# Redesigning a minibinder against a DUF3630 protein

The target was a DUF3630 domain-containing protein from Gammaproteobacteria.

Target sequence: MSPITIQSITLVNNQITVLFDQHWFQENITTLRHLLLNNISSLCIKEMVIGADLENVRFQWLDTEFIVNFDYYSQSCWFETQGHDNLAETLALFNLLTQNNNNHV

Starting minibinder: MSDEEKIREAARRLVDKGYLSEEALEEIAEVASEEGLQEALIALILVTVGKAKESGDEEKYLEVIDAVQEEVKEVQNQ

Computed backbone of the complex, before any changes:
């Protein structure tokens, strides 16, 4: 009933981790994905894998492929890159996500 | 202070440290003027970190990343 919002976004070792302010369910993942990604220009969804316990979305931004993962059992959400040596693009995405969250709060 | 001025100050500090060229500063400031602060911050990160990556010096690369992240935080807090 209450809208889910982002509690924190952190960057550690080239991985962006998102914490939401509420327990979320599989049917919320589309909403959470939109909350995170809808305001990012030139982002292109490449693939969505939807399973019982883990969902991931592979997308391209700045010519770099990222995956955002949602794990229902651990209540985890994290971004990672498909390759290595994408620290600049990961840093750019982290700051964009952080800036977008501040503008919505 | 305008978004362009905030970007110029941040980029200037990176130029002074040798992490960014004068030419890149002017291009990034133009992005701030034409596209806005968000796009300029993206450009600042990509150009500065990209230049450091080309050097092949891993220790300097990590220093540049820290410096850029501090400048981005400073701009976002203004």
């Amino acid at each position: 009933m209450s809208p889910i919002t982002i509690q924190s976004i952190t960057l550690v070792n080239n991985q962006i981790t998102v914490l939401f302010d509420q327990h979320w369910f599989q049917e919320n993942i589309t909403t959470l994905r939109h909350l995170l990604l809808n305001n990012i220009s030139s982002l292109c969804i490449k693939e969505m894998v939807i399973g019982a316990d883990l969902e991931n979305v592979r997308f391209q931004w700045l010519d770099t492929e990222f995956i955002v993962n949602f794990d229902y059992y651990s209540q985890s959400c994290w971004f990672e890159t498909q390759g290595h040596d994408n620290l600049a693009e990961t840093l750019a995405l982290f700051n964009l996500l952080t800036q977008n969250n501040n503008n919505h709060v | 202070m305008s978004d362009e001025e905030k970007i110029r100050e941040a980029a200037r500090r990176l130029v002074d440290k040798g992490y960014l060229s004068e030419e890149a500063l002017e291009e990034i400031a133009e992005v701030a003027s034409e596209e806005g602060l968000q796009e300029a911050l993206i450009a600042l990160i990509l150009v500065t970190v990209g230049k450091a990556k080309e050097s092949g010096d891993e220790e300097k690369y990590l220093e540049v990343i820290d410096a850029v992240q501090e400048e981005v935080k400073e701009v976002q807090n203004q």

Every structure and binding outcome here was computed rather than measured.

## 1. Isoleucine 42 to lysine, leucine 46 to isoleucine

Predicted binding was weaker than for the starting design, which remained the parent. On the binder's third helix, Ile42 had rested against target Trp61, and Leu46 against target Leu62, Ala88 and Glu89. The new design could not be placed reliably on the target. A charge beside the tryptophan or a differently branched side chain at 46 could each have spoiled this largely nonpolar fit.

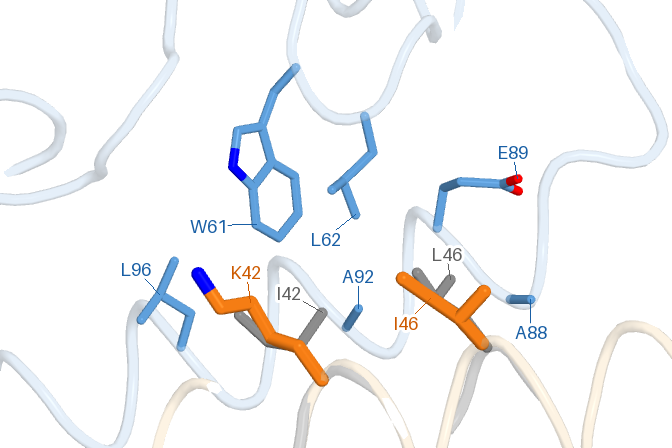
Isoleucine 42 to lysine and leucine 46 to isoleucine on the parent's pose, with old side chains gray, new ones orange and target residues, including Trp61, Leu62, Ala88 and Glu89, blue. Throughout, dashed lines are the polar contacts of just the one model drawn; only those that persist from model to model count as bonds in the text.

## 2. Glutamine 38 to arginine, glutamine 69 to phenylalanine

This pair weakened predicted binding. The parent's Gln38 had lain against target Leu96 and Gln99 and hydrogen-bonded to Asn100, while its Gln69 touched target Leu91. Both replacements were bulkier and may have crowded these sites, though no dependable model of the complex emerged.

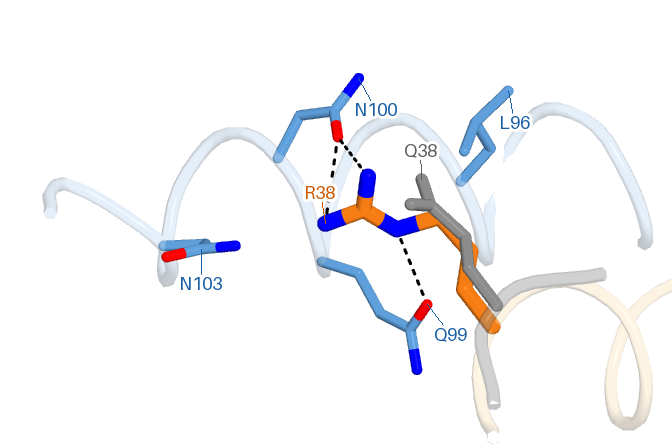
Glutamine 38 to arginine, beside target Leu96, Gln99 and Asn100.

## 3. Glutamine 38 to aspartate, isoleucine 45 to alanine

Binding was predicted to be weaker, and the binder's placement became uncertain. Its Ile45 had covered a hydrophobic patch formed by target Ala88, Leu91 and Ala92. Alanine probably left that patch underfilled, and the shorter aspartate may not have reached target Asn100.

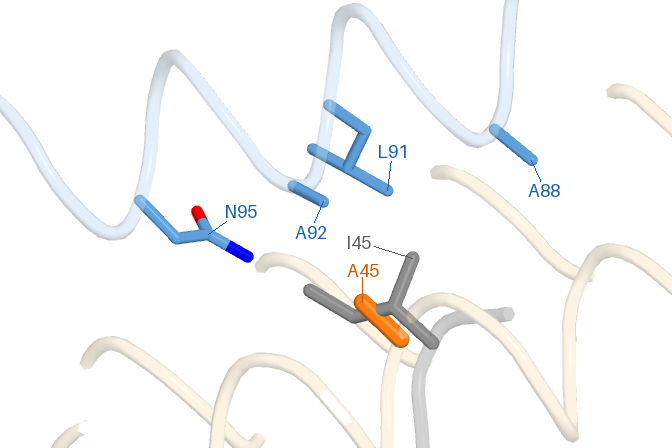
Isoleucine 45 to alanine, facing target Ala88, Leu91 and Ala92.

## 4. Valine 49 to glutamate, glutamine 76 to isoleucine

The result was weaker predicted binding, with no well-defined complex. Binder Val49 had sat against target Ala88, whereas Gln76, on the binder's fourth helix, only grazed target Asn95 and Gln99. A carboxylate facing alanine's methyl group would be costly to bury, and isoleucine could offer no hydrogen bond to the two amides.

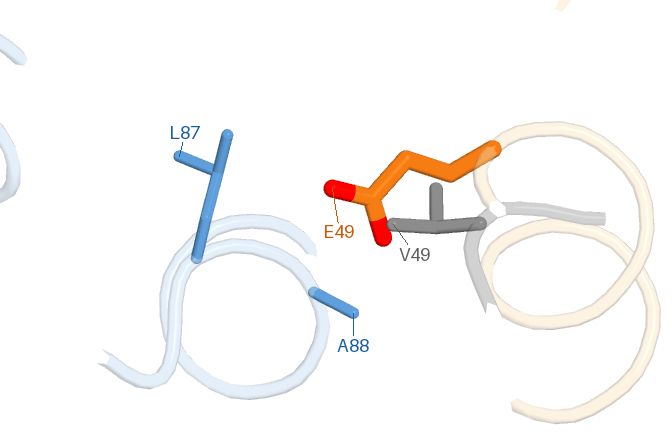
Valine 49 to glutamate, near target Leu87 and Ala88.

## 5. Isoleucine 42 to glutamate, isoleucine 65 to leucine

Predicted binding came out weaker. The parent had used Ile42 to meet target Trp61 and Ile65 to meet target Leu87; the new contacts could not be assigned. Either charge at 42 had now accompanied a loss, suggesting a preference for a nonpolar side chain, although neither was tested alone.

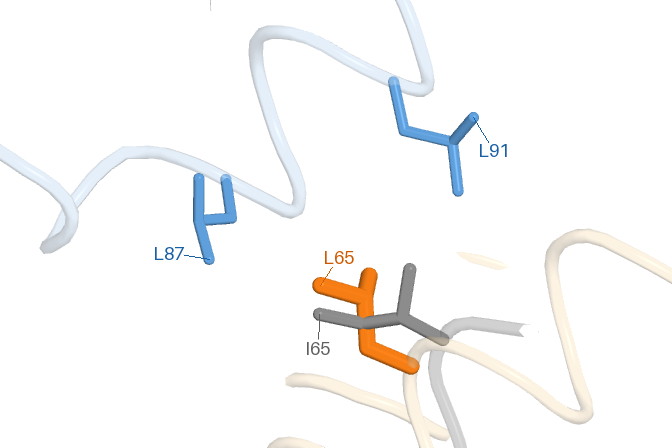
Isoleucine 65 to leucine, alongside target Leu87 and Leu91.

## 6. Leucine 25 to lysine, isoleucine 65 to valine

Predicted binding was essentially unchanged, and the parent was retained. Position 25, on the binder's second helix, made no lasting target contact with either side chain. The smaller Val65 only brushed target Leu87 and Leu91, but binder Tyr61 now leaned on Leu87, perhaps compensating.

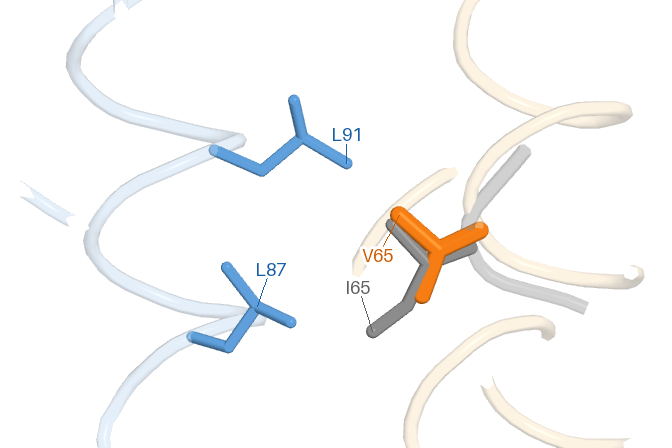
Isoleucine 65 to valine, with target Leu87 and Leu91.

## 7. Leucine 37 to proline, isoleucine 45 to tyrosine

These substitutions gave weaker predicted binding and no trustworthy arrangement of the chains. Binder Leu37 had scarcely reached target Gln99, but proline could have altered the backbone of the third helix. At 45, a tyrosine ring may have been too large to lie against target Ala88, Leu91 and Ala92.

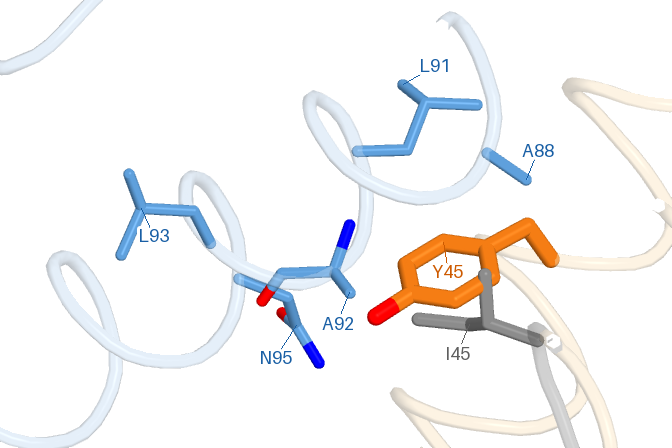
Isoleucine 45 to tyrosine, opposite target Ala88, Leu91 and Ala92.

## 8. Isoleucine 45 to tryptophan, leucine 46 to asparagine

The design was predicted to bind more weakly than its parent. Its contacts were unresolved, but tryptophan plausibly overfilled the space that binder Ile45 had occupied. Asparagine, meanwhile, put a polar amide where leucine had offered hydrocarbon to target Leu62 and Ala88.

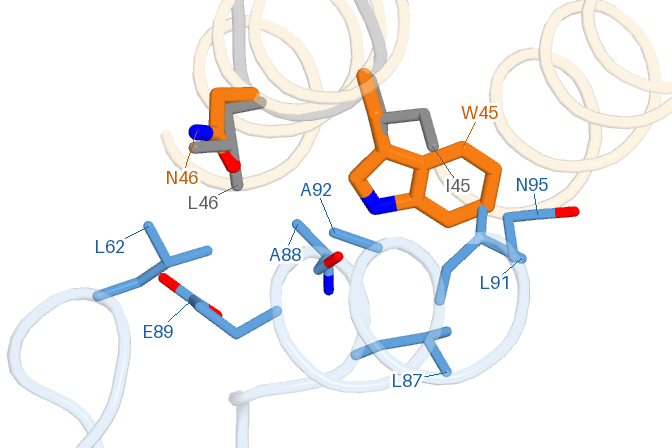
Isoleucine 45 to tryptophan and leucine 46 to asparagine, overlaid on the parent's pose near target Leu62, Ala88, Leu91 and Ala92.

## 9. Lysine 51 to alanine, leucine 62 to glutamine

Predicted binding was stronger, and this design became the parent. Neither position 51 on the binder's third helix nor 62 on its fourth engaged the target consistently, before or after. The contacts therefore did not explain the gain; an effect on the binder's own fold was one possibility.

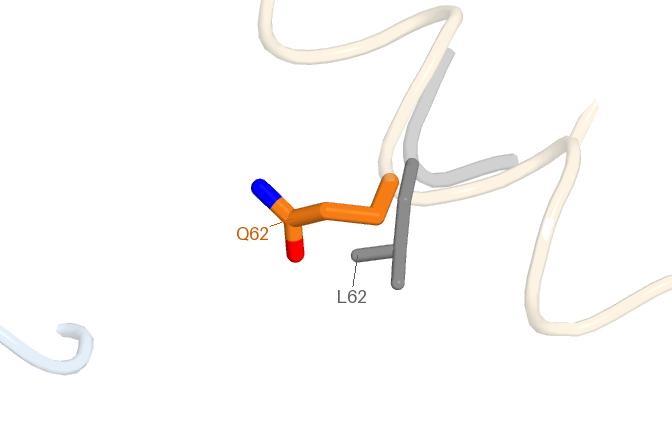
Binder leucine 62 to glutamine, with no target residue near enough to draw.

## 10. Tyrosine 61 to valine, isoleucine 65 to valine

Together these strengthened predicted binding, and both were carried into the new parent. On the binder's fourth helix, Val61 skimmed target Leu87 as tyrosine had, and Val65 preserved isoleucine's firmer contact with that leucine. Smaller nonpolar side chains apparently sufficed, but such similar contacts gave no clear reason for the improvement.

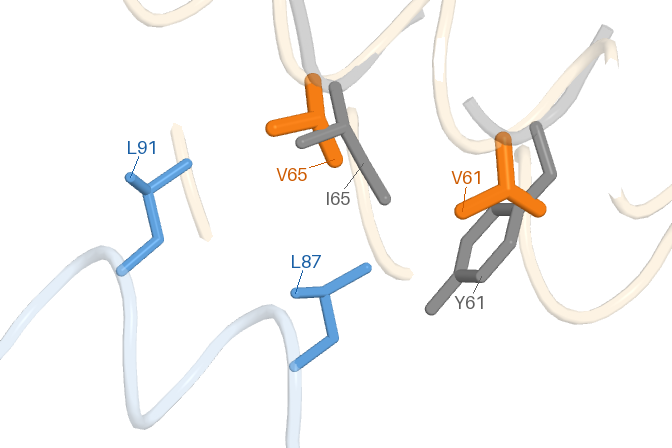
Tyrosine 61 to valine and isoleucine 65 to valine, beside target Leu87 and Leu91.

## 11. Isoleucine 45 to arginine, lysine 53 to isoleucine

Predicted binding was much weaker, and no reliable complex was obtained. In the parent, Ile45 had nestled among target Ala88, Leu91, Ala92 and Asn95, while Lys53 lay against the target's loop residue Asp85 and hydrogen-bonded to its backbone. Arginine brought length and charge to a mostly nonpolar site, and isoleucine removed lysine's amino group; either could have been damaging.

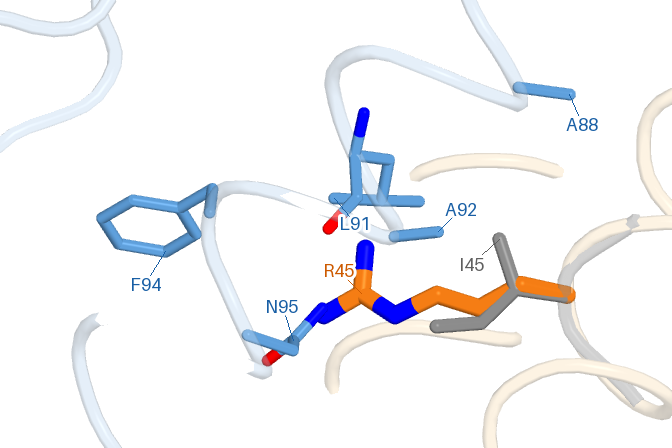
Isoleucine 45 to arginine, superimposed on the parent's pose by target Ala88, Leu91, Ala92 and Asn95.

## 12. Isoleucine 42 to methionine, isoleucine 45 to histidine

Here predicted binding weakened sharply, leaving the interface undefined. Binder Ile42 had been contacting target Trp61 and Leu62, and methionine kept its hydrophobic character while adding flexibility. Histidine's polar ring seemed the poorer match, given the patch around target Leu91, but the two effects could not be separated.

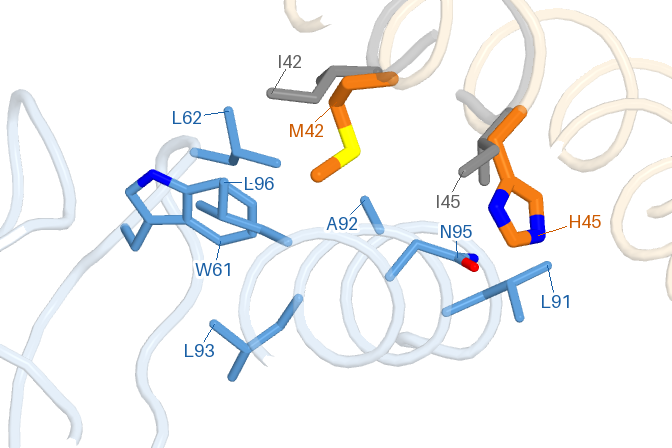
Isoleucine 42 to methionine and isoleucine 45 to histidine on the parent's pose, with target Trp61, Leu62, Leu91 and Ala92.

## 13. Valine 61 to arginine, glutamine 76 to arginine

Predicted binding stayed about level, and neither substitution was kept. The parent's Gln76 had touched and hydrogen-bonded to target Gln99; Arg76 lay along target Thr98 and Gln99 and bonded to Thr98 instead. Binder position 61 lost its glancing contact with target Leu87, and binder Ile45 no longer rested on target Ala88. These gains and losses may have roughly cancelled.

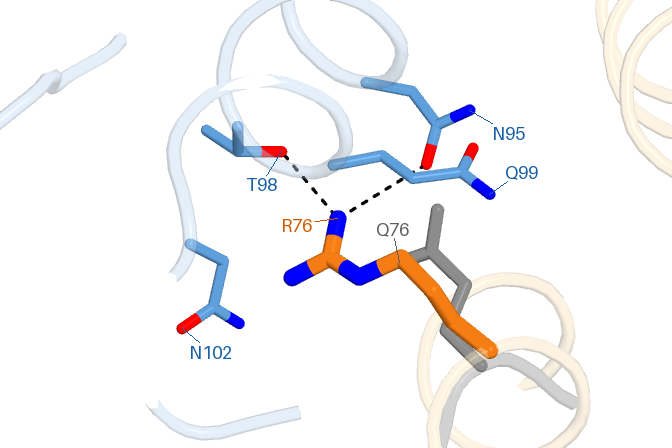
Glutamine 76 to arginine, next to target Thr98 and Gln99.

## 14. Isoleucine 45 to valine, glutamine 69 to glutamate

Far weaker binding was predicted, with no convincing placement of the binder. Its Gln69 had hydrogen-bonded to target Asn95, and glutamate, though similar in shape, added a charge and removed the amide's donor group. Valine also took a carbon away from the contact around target Leu91, so this pair alone could not locate the cause.

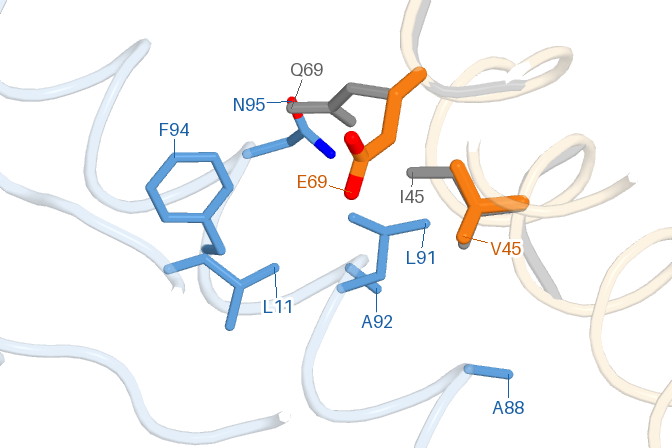
Isoleucine 45 to valine and glutamine 69 to glutamate, laid over the parent's pose near target Ala88, Leu91, Ala92 and Asn95.

## 15. Valine 61 to aspartate, valine 65 to tryptophan

This combination made predicted binding much weaker. Both binder valines had faced target Leu87, with Val65 making the closer contact. The new complex was too uncertain to interpret, but a carboxylate near that leucine and a large indole in valine's place were both plausible liabilities.

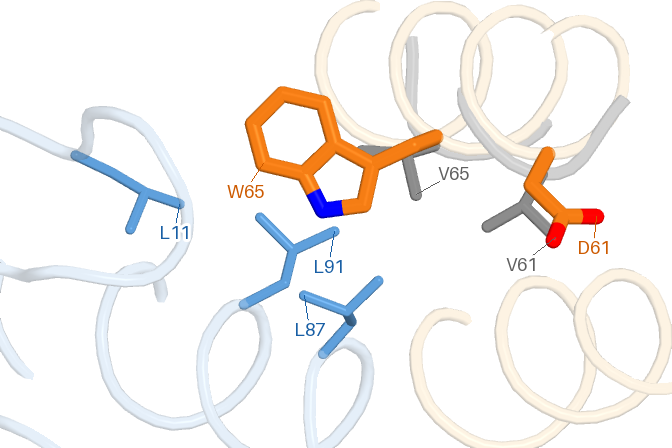
Valine 61 to aspartate and valine 65 to tryptophan, by target Leu87 and Leu91.

## 16. Leucine 46 to serine, lysine 53 to alanine

Predicted binding fell far below the parent's, and the binder had no settled position. Serine was probably too small and polar to replace leucine against target Leu62, Ala88 and Glu89. Alanine, for its part, lacked the reach and amino group that lysine had offered target Asp85.

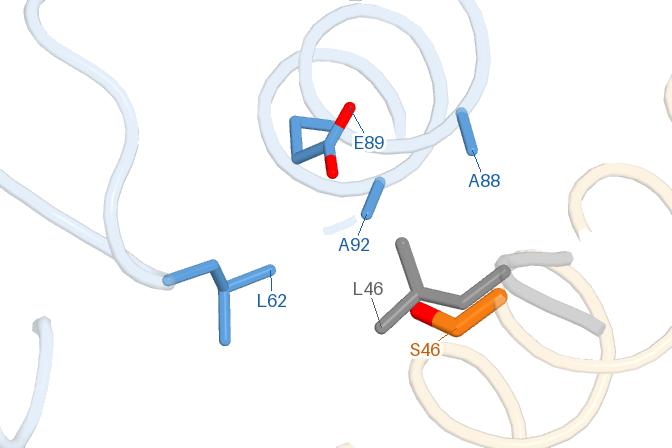
Leucine 46 to serine, facing target Leu62, Ala88 and Glu89.

## 17. Isoleucine 45 to valine, glutamine 76 to serine

Stronger binding was predicted, and both substitutions were kept. Their own contacts loosened: Val45 only brushed target Ala88, Leu91, Ala92 and Asn95, and Ser76 grazed target Gln99 without the former hydrogen bond. Elsewhere on the binder, Val49 gained contact with target Leu91, Val65 shifted from target Leu87 to Leu91, and Lys53 formed a salt bridge with target Asp85.

The smaller side chains may have let the helices settle differently. Valine's acceptability here also pointed to Glu69 as the likelier problem in design 14, although Val45 was never tested alone.

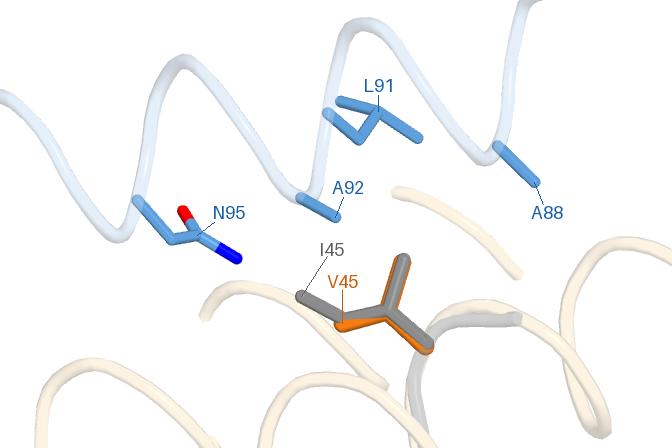
Isoleucine 45 to valine, with target Ala88, Leu91, Ala92 and Asn95.

## The final design and what the predictions favor

Design 17 was the best overall, with far stronger predicted binding than the starting minibinder. It carried Val45, Ala51, Val61, Gln62, Val65 and Ser76.

Final sequence: MSDEEKIREAARRLVDKGYLSEEALEEIAEVASEEGLQEALIALVLVTVGAAKESGDEEKVQEVVDAVQEEVKEVSNQ

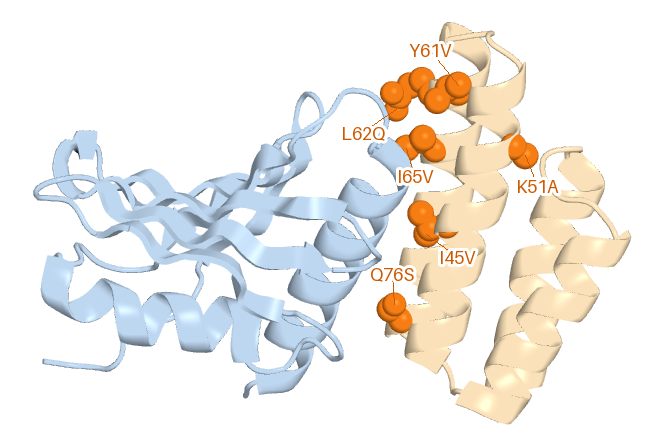
The final complex, with the target pale blue, the binder pale orange and side chains that differ from the start as orange spheres.

The predictions favor an aliphatic face on the binder's third and fourth helices. Ile42 covers target Trp61 and Leu62, and Leu46 meets target Leu62, Ala88 and Glu89. Compact valines complete that face: Val49 against target Leu87, Ala88 and Leu91, Val65 against target Leu91, and Val72 against target Asn95. The favored polar partners are a lysine at 53 for target Asp85 and a neutral glutamine at 69, which lies on target Leu91 and hydrogen-bonds to Asn95.

Binder position 45 appears to want valine or isoleucine, whereas 76 accommodates polar side chains of various sizes. Since all substitutions came in pairs, the cautions remain inferences: the predictions argue against charge at 42 or 49, alanine, rings or arginine at 45, small polar residues at 46, removal of lysine at 53, tryptophan at 65, and glutamate or phenylalanine at 69.